The target is a MarR family winged helix-turn-helix transcriptional regulator from Alicyclobacillus, and the binder is a minibinder of 65 residues.

Target sequence: MFEDKDQTPAHKLFQSFMRFRRVHWLGPRASGRKPSDIRVLFVIRRGEKHHASGYKVSEISELLHVAVPTVTQLIKGLEASGYVERRVDESDKRVTRVRLTEKGQAEIVKARSETLQSLNGLVEYLGAEQSEQLAHLLAQVCQYYQGSEERLMSGEEHR

Starting binder, the first parent: DEDEEEEEELKAMKAHADYLKEEIEKEGGENSPILIALLNAIVFIKSLIFAFLRRMRRLRRRRRQ

Predicted complex (target, then binder):
Amino acid sequence: MFEDKDQTPAHKLFQSFMRFRRVHWLGPRASGRKPSDIRVLFVIRRGEKHHASGYKVSEISELLHVAVPTVTQLIKGLEASGYVERRVDESDKRVTRVRLTEKGQAEIVKARSETLQSLNGLVEYLGAEQSEQLAHLLAQVCQYYQGSEERLMSGEEHR
Amino acid sequence: DEDEEEEEELKAMKAHADYLKEEIEKEGGENSPILIALLNAIVFIKSLIFAFLRRMRRLRRRRRQ
Repeated sequence: MFEDKDQTPAHKLFQSFMRFRRVHWLGPRASGRKPSDIRVLFVIRRGEKHHASGYKVSEISELLHVAVPTVTQLIKGLEASGYVERRVDESDKRVTRVRLTEKGQAEIVKARSETLQSLNGLVEYLGAEQSEQLAHLLAQVCQYYQGSEERLMSGEEHR
Repeated sequence: DEDEEEEEELKAMKAHADYLKEEIEKEGGENSPILIALLNAIVFIKSLIFAFLRRMRRLRRRRRQ
């Protein structure tokens, strides 16, 4: 019987990581929305926690690392869809701030609910003990690669 | 551009994960530590995979030039 060279532990791990990449866990594709649309909604929600009227368009541009004209176009599309609203700042009438509408807030809550339901379903499927083991192993993977990056930054090489 | 799309996806995932971790911590369910660990790991592992893919694309571009 010939041994399949693709069955080494390293190859199995690599294949598993590539399958992991294809799973839509938390991203905009899990909710069916574009990445930029969803990210903008989360940033706008964060602004409401900082200032009752929300962030300025310029602040959103800085947080997203996207030019103001591009942010303005994204907000315009979200406003047309009913997810956000623009309001003139009370203390400076030349400033425009952005908030979530009730529909926008509902979309954020829906995305949270769907993701939490999916993750809790995974824990139920695996059971608590195996879920804890998986979380632990994944944390070790993260630590290994973060440690390798630190060693490279210090000029040391390790396997 | 694939590099740009992957960066945008990763940024969106990070923003979503941060929001979820805040909500999980507020509720304090018995599975909260497991859920938070999974969220952190999912985002980090996806970032490693995207960095690998970007490196492979750069190597292919250099060979063409």

Every structure and every binding effect described here comes from computation; none has been measured in a laboratory.

What does the mutation p.Leu53Val do to the parent? Leu53 lies late in the binder's second helix, at the edge of the interface, where it only grazes the target's Arg21. The change trims one nonpolar side chain to a slightly smaller one.

Result: The variant is predicted to be neutral, and the parent stays as it is. In the model, Val53 rests against the target's Met18 and Arg21, and the binder's Glu6 gains a salt bridge with that same arginine. These small gains do not translate into better predicted binding, perhaps because one modest nonpolar group has simply replaced another at the rim.

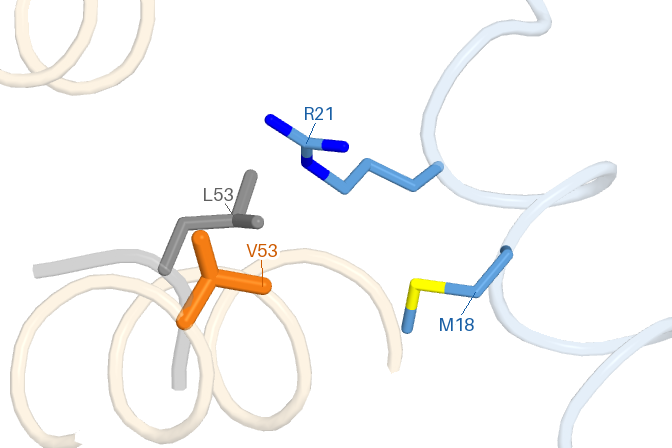
Close-up of p.Leu53Val with the old side chain in gray, the new one in orange and the target's Met18 and Arg21 in blue. Throughout, dashed lines are the polar contacts of just the one model drawn; the text follows the consensus of the predictions, so the two can differ.

What happens when the first helix carries p.Lys11Gln? In the parent, Lys11 lies against the target's Arg39, so two positively charged side chains sit close together. Glutamine is also polar, but it has no charge.

Result: Predicted affinity is higher, and this variant becomes the new parent. Gln11 now packs on the target's Leu63 instead of Arg39. Nearby, the binder's Glu7 reaches the target's His65, and Ala12 shifts from Pro35 to Arg39, although Glu23 loses its salt bridge with the target's Arg45. A likely reason for the gain is relief of the repulsion between Lys11 and Arg39.

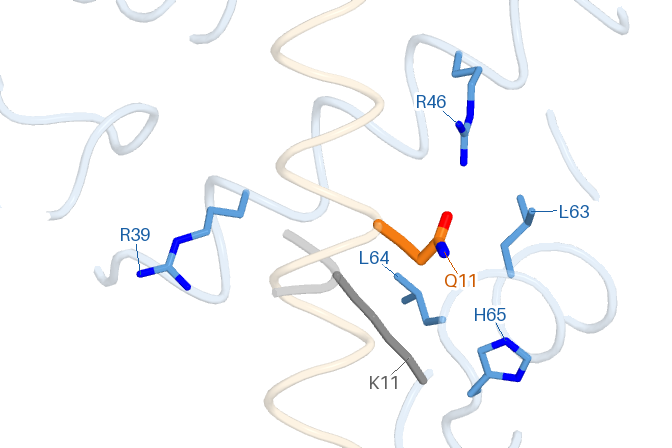
Close-up of p.Lys11Gln with the target's Arg39, Arg46, Leu63, Leu64 and His65.

Can an aromatic residue take over at position 46, as in p.Lys46Tyr? Lys46 is in the second helix of the binder. Its side chain hydrogen-bonds to the backbone of the target's Arg21 and also packs against that residue.

Result: Computed binding goes down, so the parent is kept. Tyr46 does not lack contacts: it packs on the target's Phe20, Arg21 and Trp25, and its side chain hydrogen-bonds to the backbone of Arg21 and Val23. Elsewhere, the binder's His16 loses its hydrogen bond to the backbone of the target's Leu26. The bulky ring may suit this site poorly, but the local contacts alone do not explain the drop.

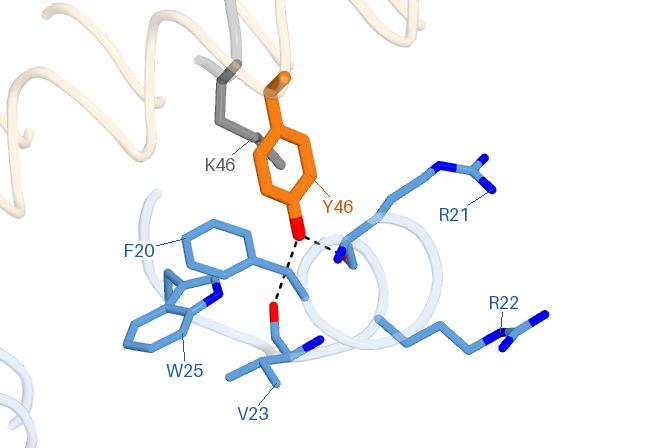
Close-up of p.Lys46Tyr with the target's Phe20, Arg21, Arg22, Val23 and Trp25.

How does the parent respond to p.Ala12Trp + p.Leu38Val + p.Arg58Asn? Ala12, in the first helix, packs on the target's Arg39. Leu38, in the second, packs on the target's Leu134 and Ala135. Arg58, further along the second helix, has no lasting contact with the target.

Result: This variant is predicted to be strongly deleterious, and the parent remains in place. The model does not place the altered complex reliably, so no new contacts can be read from it. Tryptophan is far larger than alanine and may not fit where Ala12 lies close to the target, but the three mutations were made together and their effects cannot be separated.

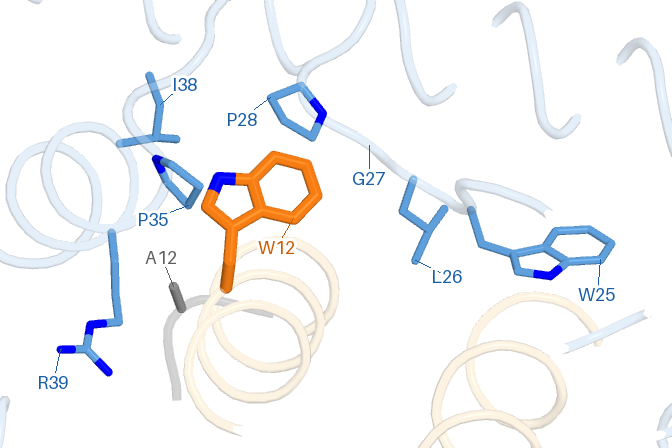
Close-up of p.Ala12Trp with the target's Trp25, Leu26, Gly27, Pro28, Pro35, Ile38 and Arg39.

What follows from p.Glu4Lys + p.Arg55Gln + p.Arg58Gly? Glu4, near the start of the first helix, lightly touches the target's Leu64, His65 and Val66. Arg55 and Arg58 are both in the later part of the second helix, without steady target contacts.

Result: Predicted affinity is lower, and the parent does not change. Lys4 keeps only a light touch on the target's His65, while the binder's Glu8 newly packs on Val66. Neither Gln55 nor Gly58 gains a steady contact. The variant removes one negative and two positive charges, which may weaken longer-range attraction, but no single mutation can be blamed.

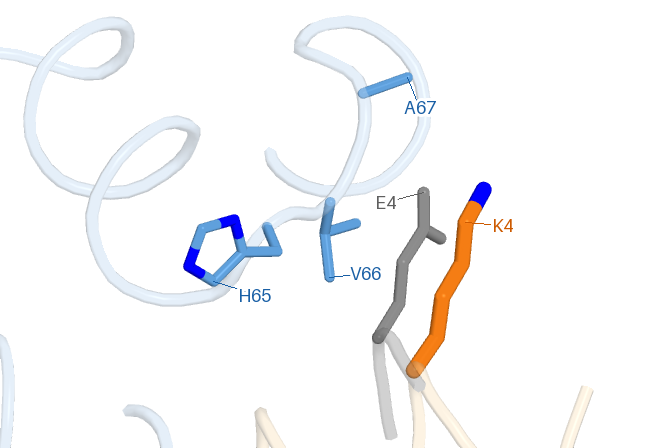
Close-up of p.Glu4Lys with the target's His65, Val66 and Ala67.

What becomes of the interface with p.Glu4Asp + p.Leu20Asn + p.Ile45Pro? Glu4 again makes only light contact with the target's Leu64, His65 and Val66. Leu20, in the first helix, packs on the target's Arg112, Thr115 and Leu116. Ile45, in the second, packs on the target's Phe17, Phe20 and Leu138.

Result: Computed binding falls a long way, and the parent is retained. There is no dependable model of the new contacts. Polar asparagine suits a nonpolar contact poorly and proline tends to disrupt a helix, so either could contribute, but the variant does not show how much each one matters.

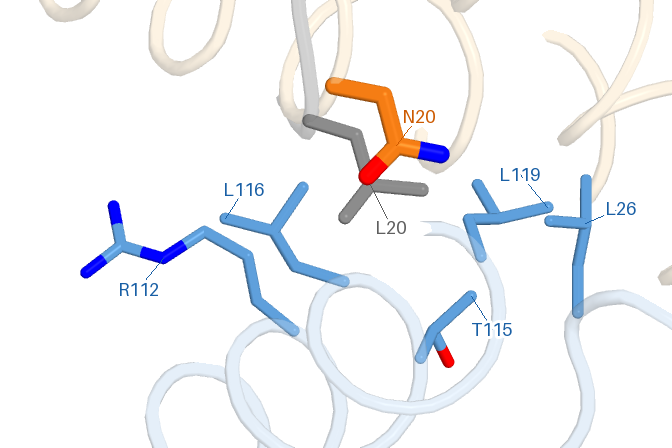
Close-up of p.Leu20Asn, with the variant laid onto the earlier design's pose, and the target's Leu26, Arg112, Thr115, Leu116 and Leu119.

Does p.Arg55Pro matter at a position with little to hold? Arg55 is in the later part of the second helix and has no steady contact with the target in the parent.

Result: The mutation is predicted to be highly deleterious, so the parent stands. Pro55 makes no steady contact either, yet the rest of the interface shifts. The binder's Glu7 loses His65, Ala15 loses Val43 and His16 loses Leu26, while Glu6 gains a salt bridge with the target's Arg21 and Gln11 packs on Arg39. The likely cause is damage to the helix itself, since proline fits poorly within one.

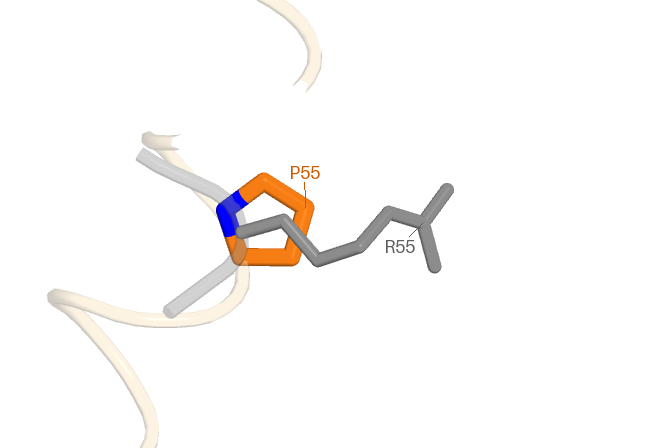
Close-up of p.Arg55Pro, with the old binder laid onto the new pose and no target residue close enough to be drawn.

What is the combined effect of p.Ile42Ala + p.Phe44Tyr + p.Arg58Lys? All three positions are in the second helix. Ile42 packs on the target's Phe20 and Trp25, Phe44 packs on the target's Cys142 and Gln146, and Arg58 has no lasting contact.

Result: Computed binding hardly moves, and the parent is not replaced. Ala42 still packs on the target's Trp25 but loses Phe20. Tyr44 keeps both of its predecessor's contacts, and Lys58 brushes the target's Glu156. The set as a whole is tolerated, perhaps because two of the three mutations are conservative, though opposing effects could also cancel out.

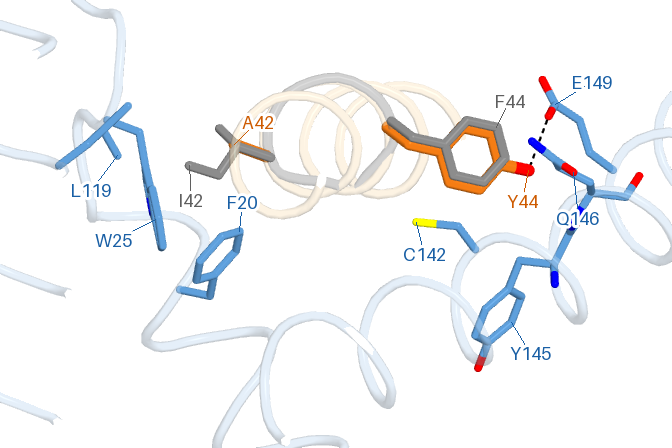
Close-up of p.Phe44Tyr + p.Ile42Ala with the target's Phe20, Trp25, Leu119, Cys142, Tyr145, Gln146 and Glu149.

What does a larger nonpolar side chain do at position 45, as in p.Ile45Phe? Ile45 lies in the middle of the second helix's contact surface, where it packs on the target's Phe17, Phe20 and Leu138.

Result: The mutation is predicted to be beneficial, and the variant becomes the parent from here on. Phe45 keeps all three contacts and adds the target's Val141 and Cys142. The binder's Asp18 also gains a salt bridge with Arg46, and Tyr19 a hydrogen bond to Gln105. The wider nonpolar contact made by the aromatic ring is a probable reason for the improvement.

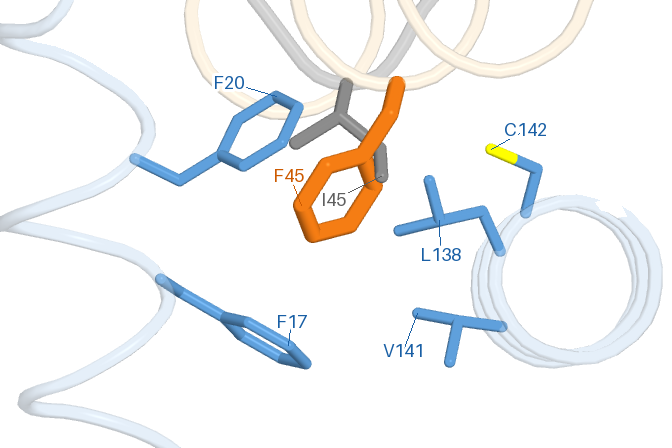
Close-up of p.Ile45Phe with the target's Phe17, Phe20, Leu138, Val141 and Cys142.

What if an acidic residue gives way to a large aromatic one, in p.Glu22Trp? Glu22, in the first helix, forms salt bridges with two basic residues of the target, Arg45 and Lys49.

Result: Predicted affinity is far lower, and the parent holds its place. Trp22 still packs on the target's Lys49, but both salt bridges are gone. Contacts from the binder's Glu7 to His65, and from Glu8 and Gln11 to Leu64, disappear as well. The loss of a negative charge facing two positive ones is the likeliest explanation.

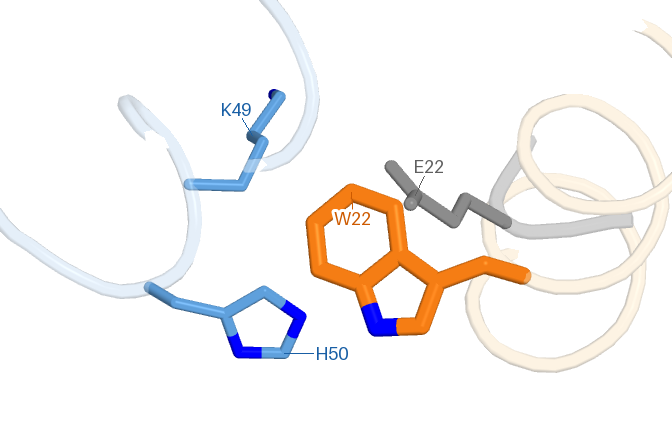
Close-up of p.Glu22Trp, with the old binder laid onto the new pose, and the target's Lys49 and His50.

Does p.Lys46Tyr behave differently now that position 45 is phenylalanine? In the current parent, the side chain of Lys46 hydrogen-bonds to the backbone of the target's Arg21 and Val23.

Result: The mutation is again predicted to be deleterious, and the parent carries on unchanged. Tyr46 keeps the two hydrogen bonds and packs on the target's Arg21 and Trp25. Meanwhile, the binder's Tyr19 loses its hydrogen bond to Gln105, and Gln11 loses Leu64. As before, tyrosine holds plenty of local contacts, so its bulk is only a tentative explanation.

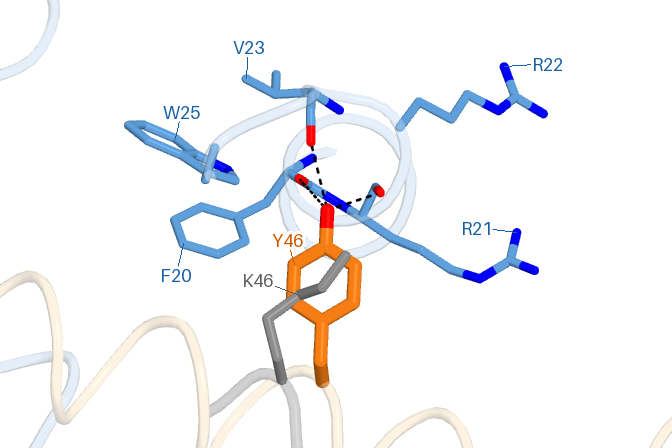
Close-up of p.Lys46Tyr in the current parent with the target's Phe20, Arg21, Arg22, Val23 and Trp25.

What comes of reversing a charge with p.Glu7Lys? Glu7, early in the first helix, packs on the target's His65.

Result: Computed binding drops sharply, and the parent is kept. Lys7 still packs on His65, so the position has not lost its neighbor. Elsewhere, the binder's Gln11 loses Leu64 and Asp18 loses its salt bridge with Arg46. A positive charge is probably less welcome than a negative one on this side of the target, which also presents Arg39 and Arg46.

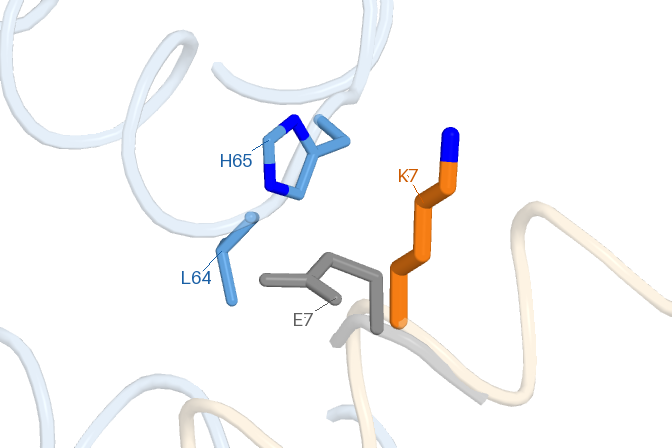
Close-up of p.Glu7Lys with the target's Leu64 and His65.

How does the parent fare with p.Asp18Ala + p.Lys46Tyr + p.Phe52Met? Asp18, in the first helix, forms a salt bridge with the target's Arg46. Lys46 makes its side-chain hydrogen bonds to the backbone of the target's Arg21 and Val23. Phe52, late in the second helix, packs on the target's Phe14.

Result: The combination is predicted to be severely deleterious, and the parent stays. Ala18 and Met52 retain only faint contact with Arg46 and Phe14. Tyr46 packs on the target's Phe20, Arg21 and Trp25, with hydrogen bonds to the backbone of Phe20, Arg21 and Val23. Lost charge pairing at position 18 may add to the harm, but the three effects remain entangled.

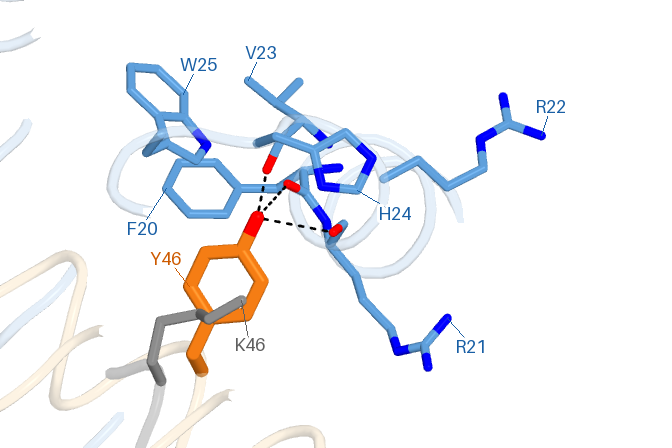
Close-up of p.Lys46Tyr, from the triple variant, with the target's Phe20, Arg21, Arg22, Val23, His24 and Trp25.

What results from p.Glu9Asp + p.Gln11Tyr + p.Phe45Asp? Glu9, in the first helix, packs on the target's Arg39 and forms a salt bridge with it. Gln11 packs on the target's Leu64. Phe45 packs on the target's Phe17, Phe20, Leu138, Val141 and Cys142.

Result: Predicted affinity is very much lower, leaving the parent as it was. Asp9 keeps the salt bridge, and Tyr11 gains several contacts, with Val43, Arg46, Leu63 and Leu64, plus a hydrogen bond to the target's Tyr55. Asp45, by contrast, packs only on Phe20. A charged side chain in a nonpolar pocket is a plausible main problem, though the variant does not isolate it.

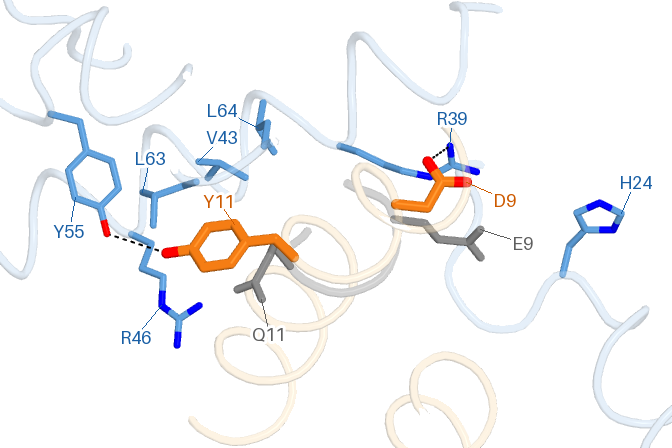
Close-up of p.Gln11Tyr + p.Glu9Asp with the target's His24, Arg39, Val43, Arg46, Tyr55, Leu63 and Leu64.

Is there room for an aromatic ring at position 20, with p.Leu20Phe? Leu20, in the first helix, packs on the target's Arg112, Thr115 and Leu116.

Result: The mutation is predicted to be markedly deleterious, and the parent is not displaced. Phe20 of the binder keeps all three contacts and adds the target's Leu119. However, the neighboring Tyr19 loses hydrogen bonds to Gln105 and Arg112, and Ile24 loses Leu116. The larger side chain may push its neighbors out of place.

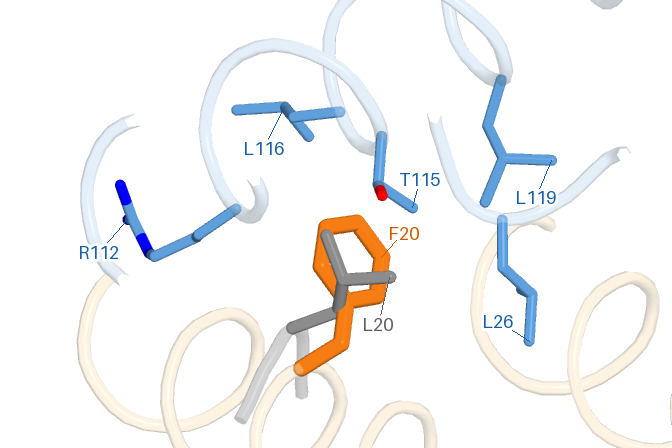
Close-up of p.Leu20Phe with the target's Leu26, Arg112, Thr115, Leu116 and Leu119.

What do p.Lys14Tyr + p.Lys46Leu + p.Arg54Lys do together? Lys14, in the first helix, barely reaches the target's Arg46. Lys46, in the second, hydrogen-bonds through its side chain to the backbone of the target's Arg21 and Val23. Arg54, further along that helix, has no steady target contact.

Result: Computed binding goes up, and this variant becomes the new parent. Leu46 gives up the hydrogen bonds and packs on the target's Phe20 and Trp25. Tyr14 still makes only slight contact with Arg46, Lys54 makes none that lasts, and the binder's Asp18 loses its salt bridge with Arg46. Nonpolar packing by Leu46 is the clearest local change and may help, but the gain belongs to the set of three.

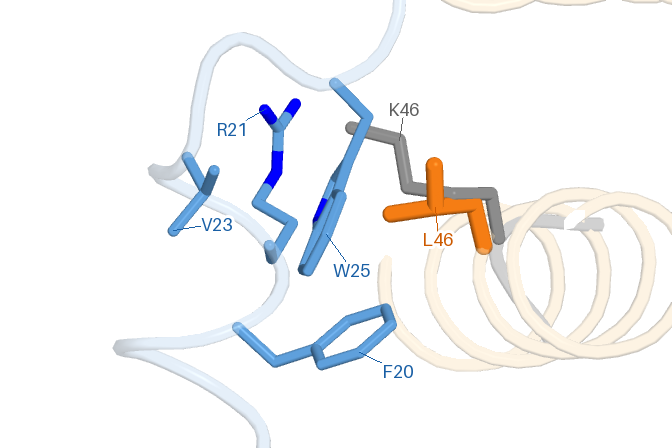
Close-up of p.Lys46Leu with the target's Phe20, Arg21, Val23 and Trp25.

What is the effect of p.Glu22Tyr + p.Leu39Met + p.Leu46Trp? Glu22 holds its salt bridges with the target's Arg45 and Lys49. Leu39, in the second helix, packs on the target's Leu26, and Leu46 packs on the target's Phe20 and Trp25.

Result: The variant is predicted to be profoundly deleterious, and the parent is retained. Its modelled complex is too uncertain to supply new contacts. Tyrosine cannot replace the negative charge of Glu22, which may account for part of the loss, but the shares of the other two mutations are unknown.

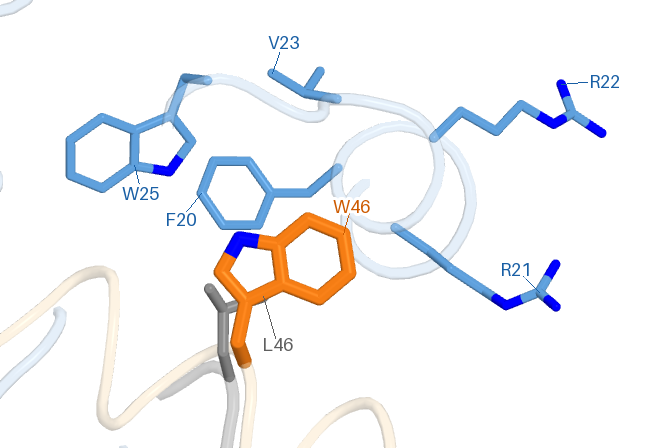
Close-up of p.Leu46Trp with the target's Phe20, Arg21, Arg22, Val23 and Trp25.

Can p.His16Phe exchange polarity for more nonpolar surface? His16, in the first helix, packs on the target's Leu26, Phe42 and Thr115, and also hydrogen-bonds to Thr115.

Result: Predicted affinity is lower, and the parent remains. Phe16 packs more widely, touching the target's Leu26, Gly27, Phe42, Ala111, Arg112 and Thr115, but it cannot keep the hydrogen bond. The binder's Glu9 stops packing on Arg39, and Tyr19 loses its hydrogen bond to Gln105. Lost polar contacts probably outweigh the added packing.

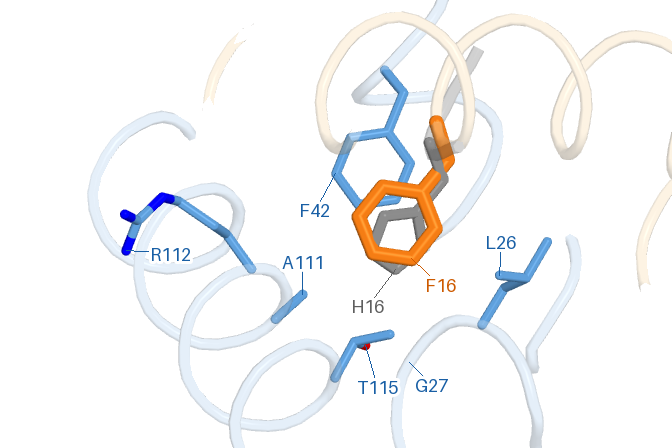
Close-up of p.His16Phe with the target's Leu26, Gly27, Phe42, Ala111, Arg112 and Thr115.

Does p.Phe44Met alter a peripheral nonpolar contact? Phe44, in the second helix, packs on the target's Cys142.

Result: The mutation is predicted to be neutral, and the parent is left as it is. Met44 packs on the same cysteine. One sizeable nonpolar side chain seems able to stand in for another here.

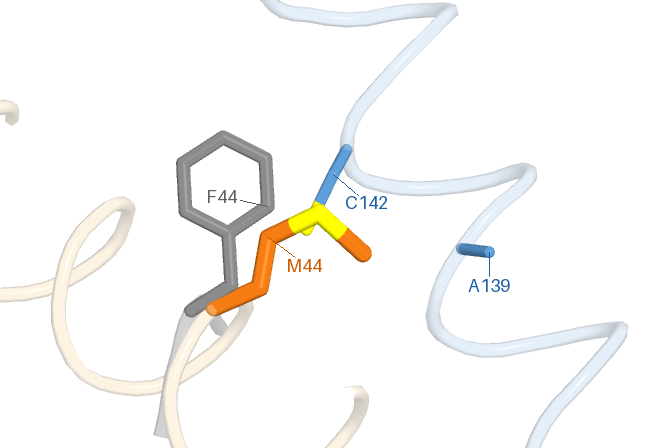
Close-up of p.Phe44Met with the target's Ala139 and Cys142.

Which design is the overall best? It is the one that carries p.Lys11Gln + p.Lys14Tyr + p.Ile45Phe + p.Lys46Leu + p.Arg54Lys relative to the start, and its predicted affinity is far higher than that of the starting binder.

Final binder sequence: DEDEEEEEELQAMYAHADYLKEEIEKEGGENSPILIALLNAIVFFLSLIFAFLKRMRRLRRRRRQ

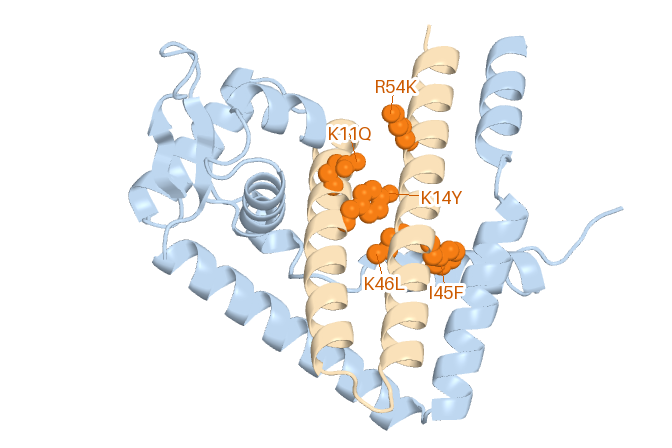
The whole final complex, with the target in pale blue, the binder in pale orange and the side chains that differ from the start shown as orange spheres.

What does this target want from a binder? The predictions favor two helices with different characters. The first should present negative charge to the target's basic residues: Glu9 faces Arg39, Glu22 faces Arg45 and Lys49, and Glu23 faces Arg112. Replacing Glu22 with tryptophan is costly on its own, as is placing a lysine at position 7. At position 11, uncharged glutamine is favored over lysine, which sits near Arg39.

The same helix also needs well-fitted side chains. Leucine is preferred to phenylalanine at position 20, beside the target's Arg112, Thr115 and Leu116. Histidine is preferred to phenylalanine at position 16, where it can both pack and hydrogen-bond.

The second helix should offer a nonpolar face. Phenylalanine at position 45 is the clearest case, as it fills a pocket lined by the target's Phe17, Phe20, Leu138, Val141 and Cys142. Proline and aspartate there appear only in variants that fare far worse, always with other mutations. At position 46, leucine belongs to a successful set, whereas tyrosine is unfavorable on its own in two different parents. Position 44 is more forgiving: methionine is neutral alone, and tyrosine is tolerated within a neutral set.

Finally, the predictions advise against proline at position 55, even though the arginine it replaces has no steady contact in that parent. More contacts do not guarantee better predicted binding either, as the larger rings at positions 16, 20 and 46 show. What the computations reward here is matching charge, size and polarity to each site while keeping both helices intact.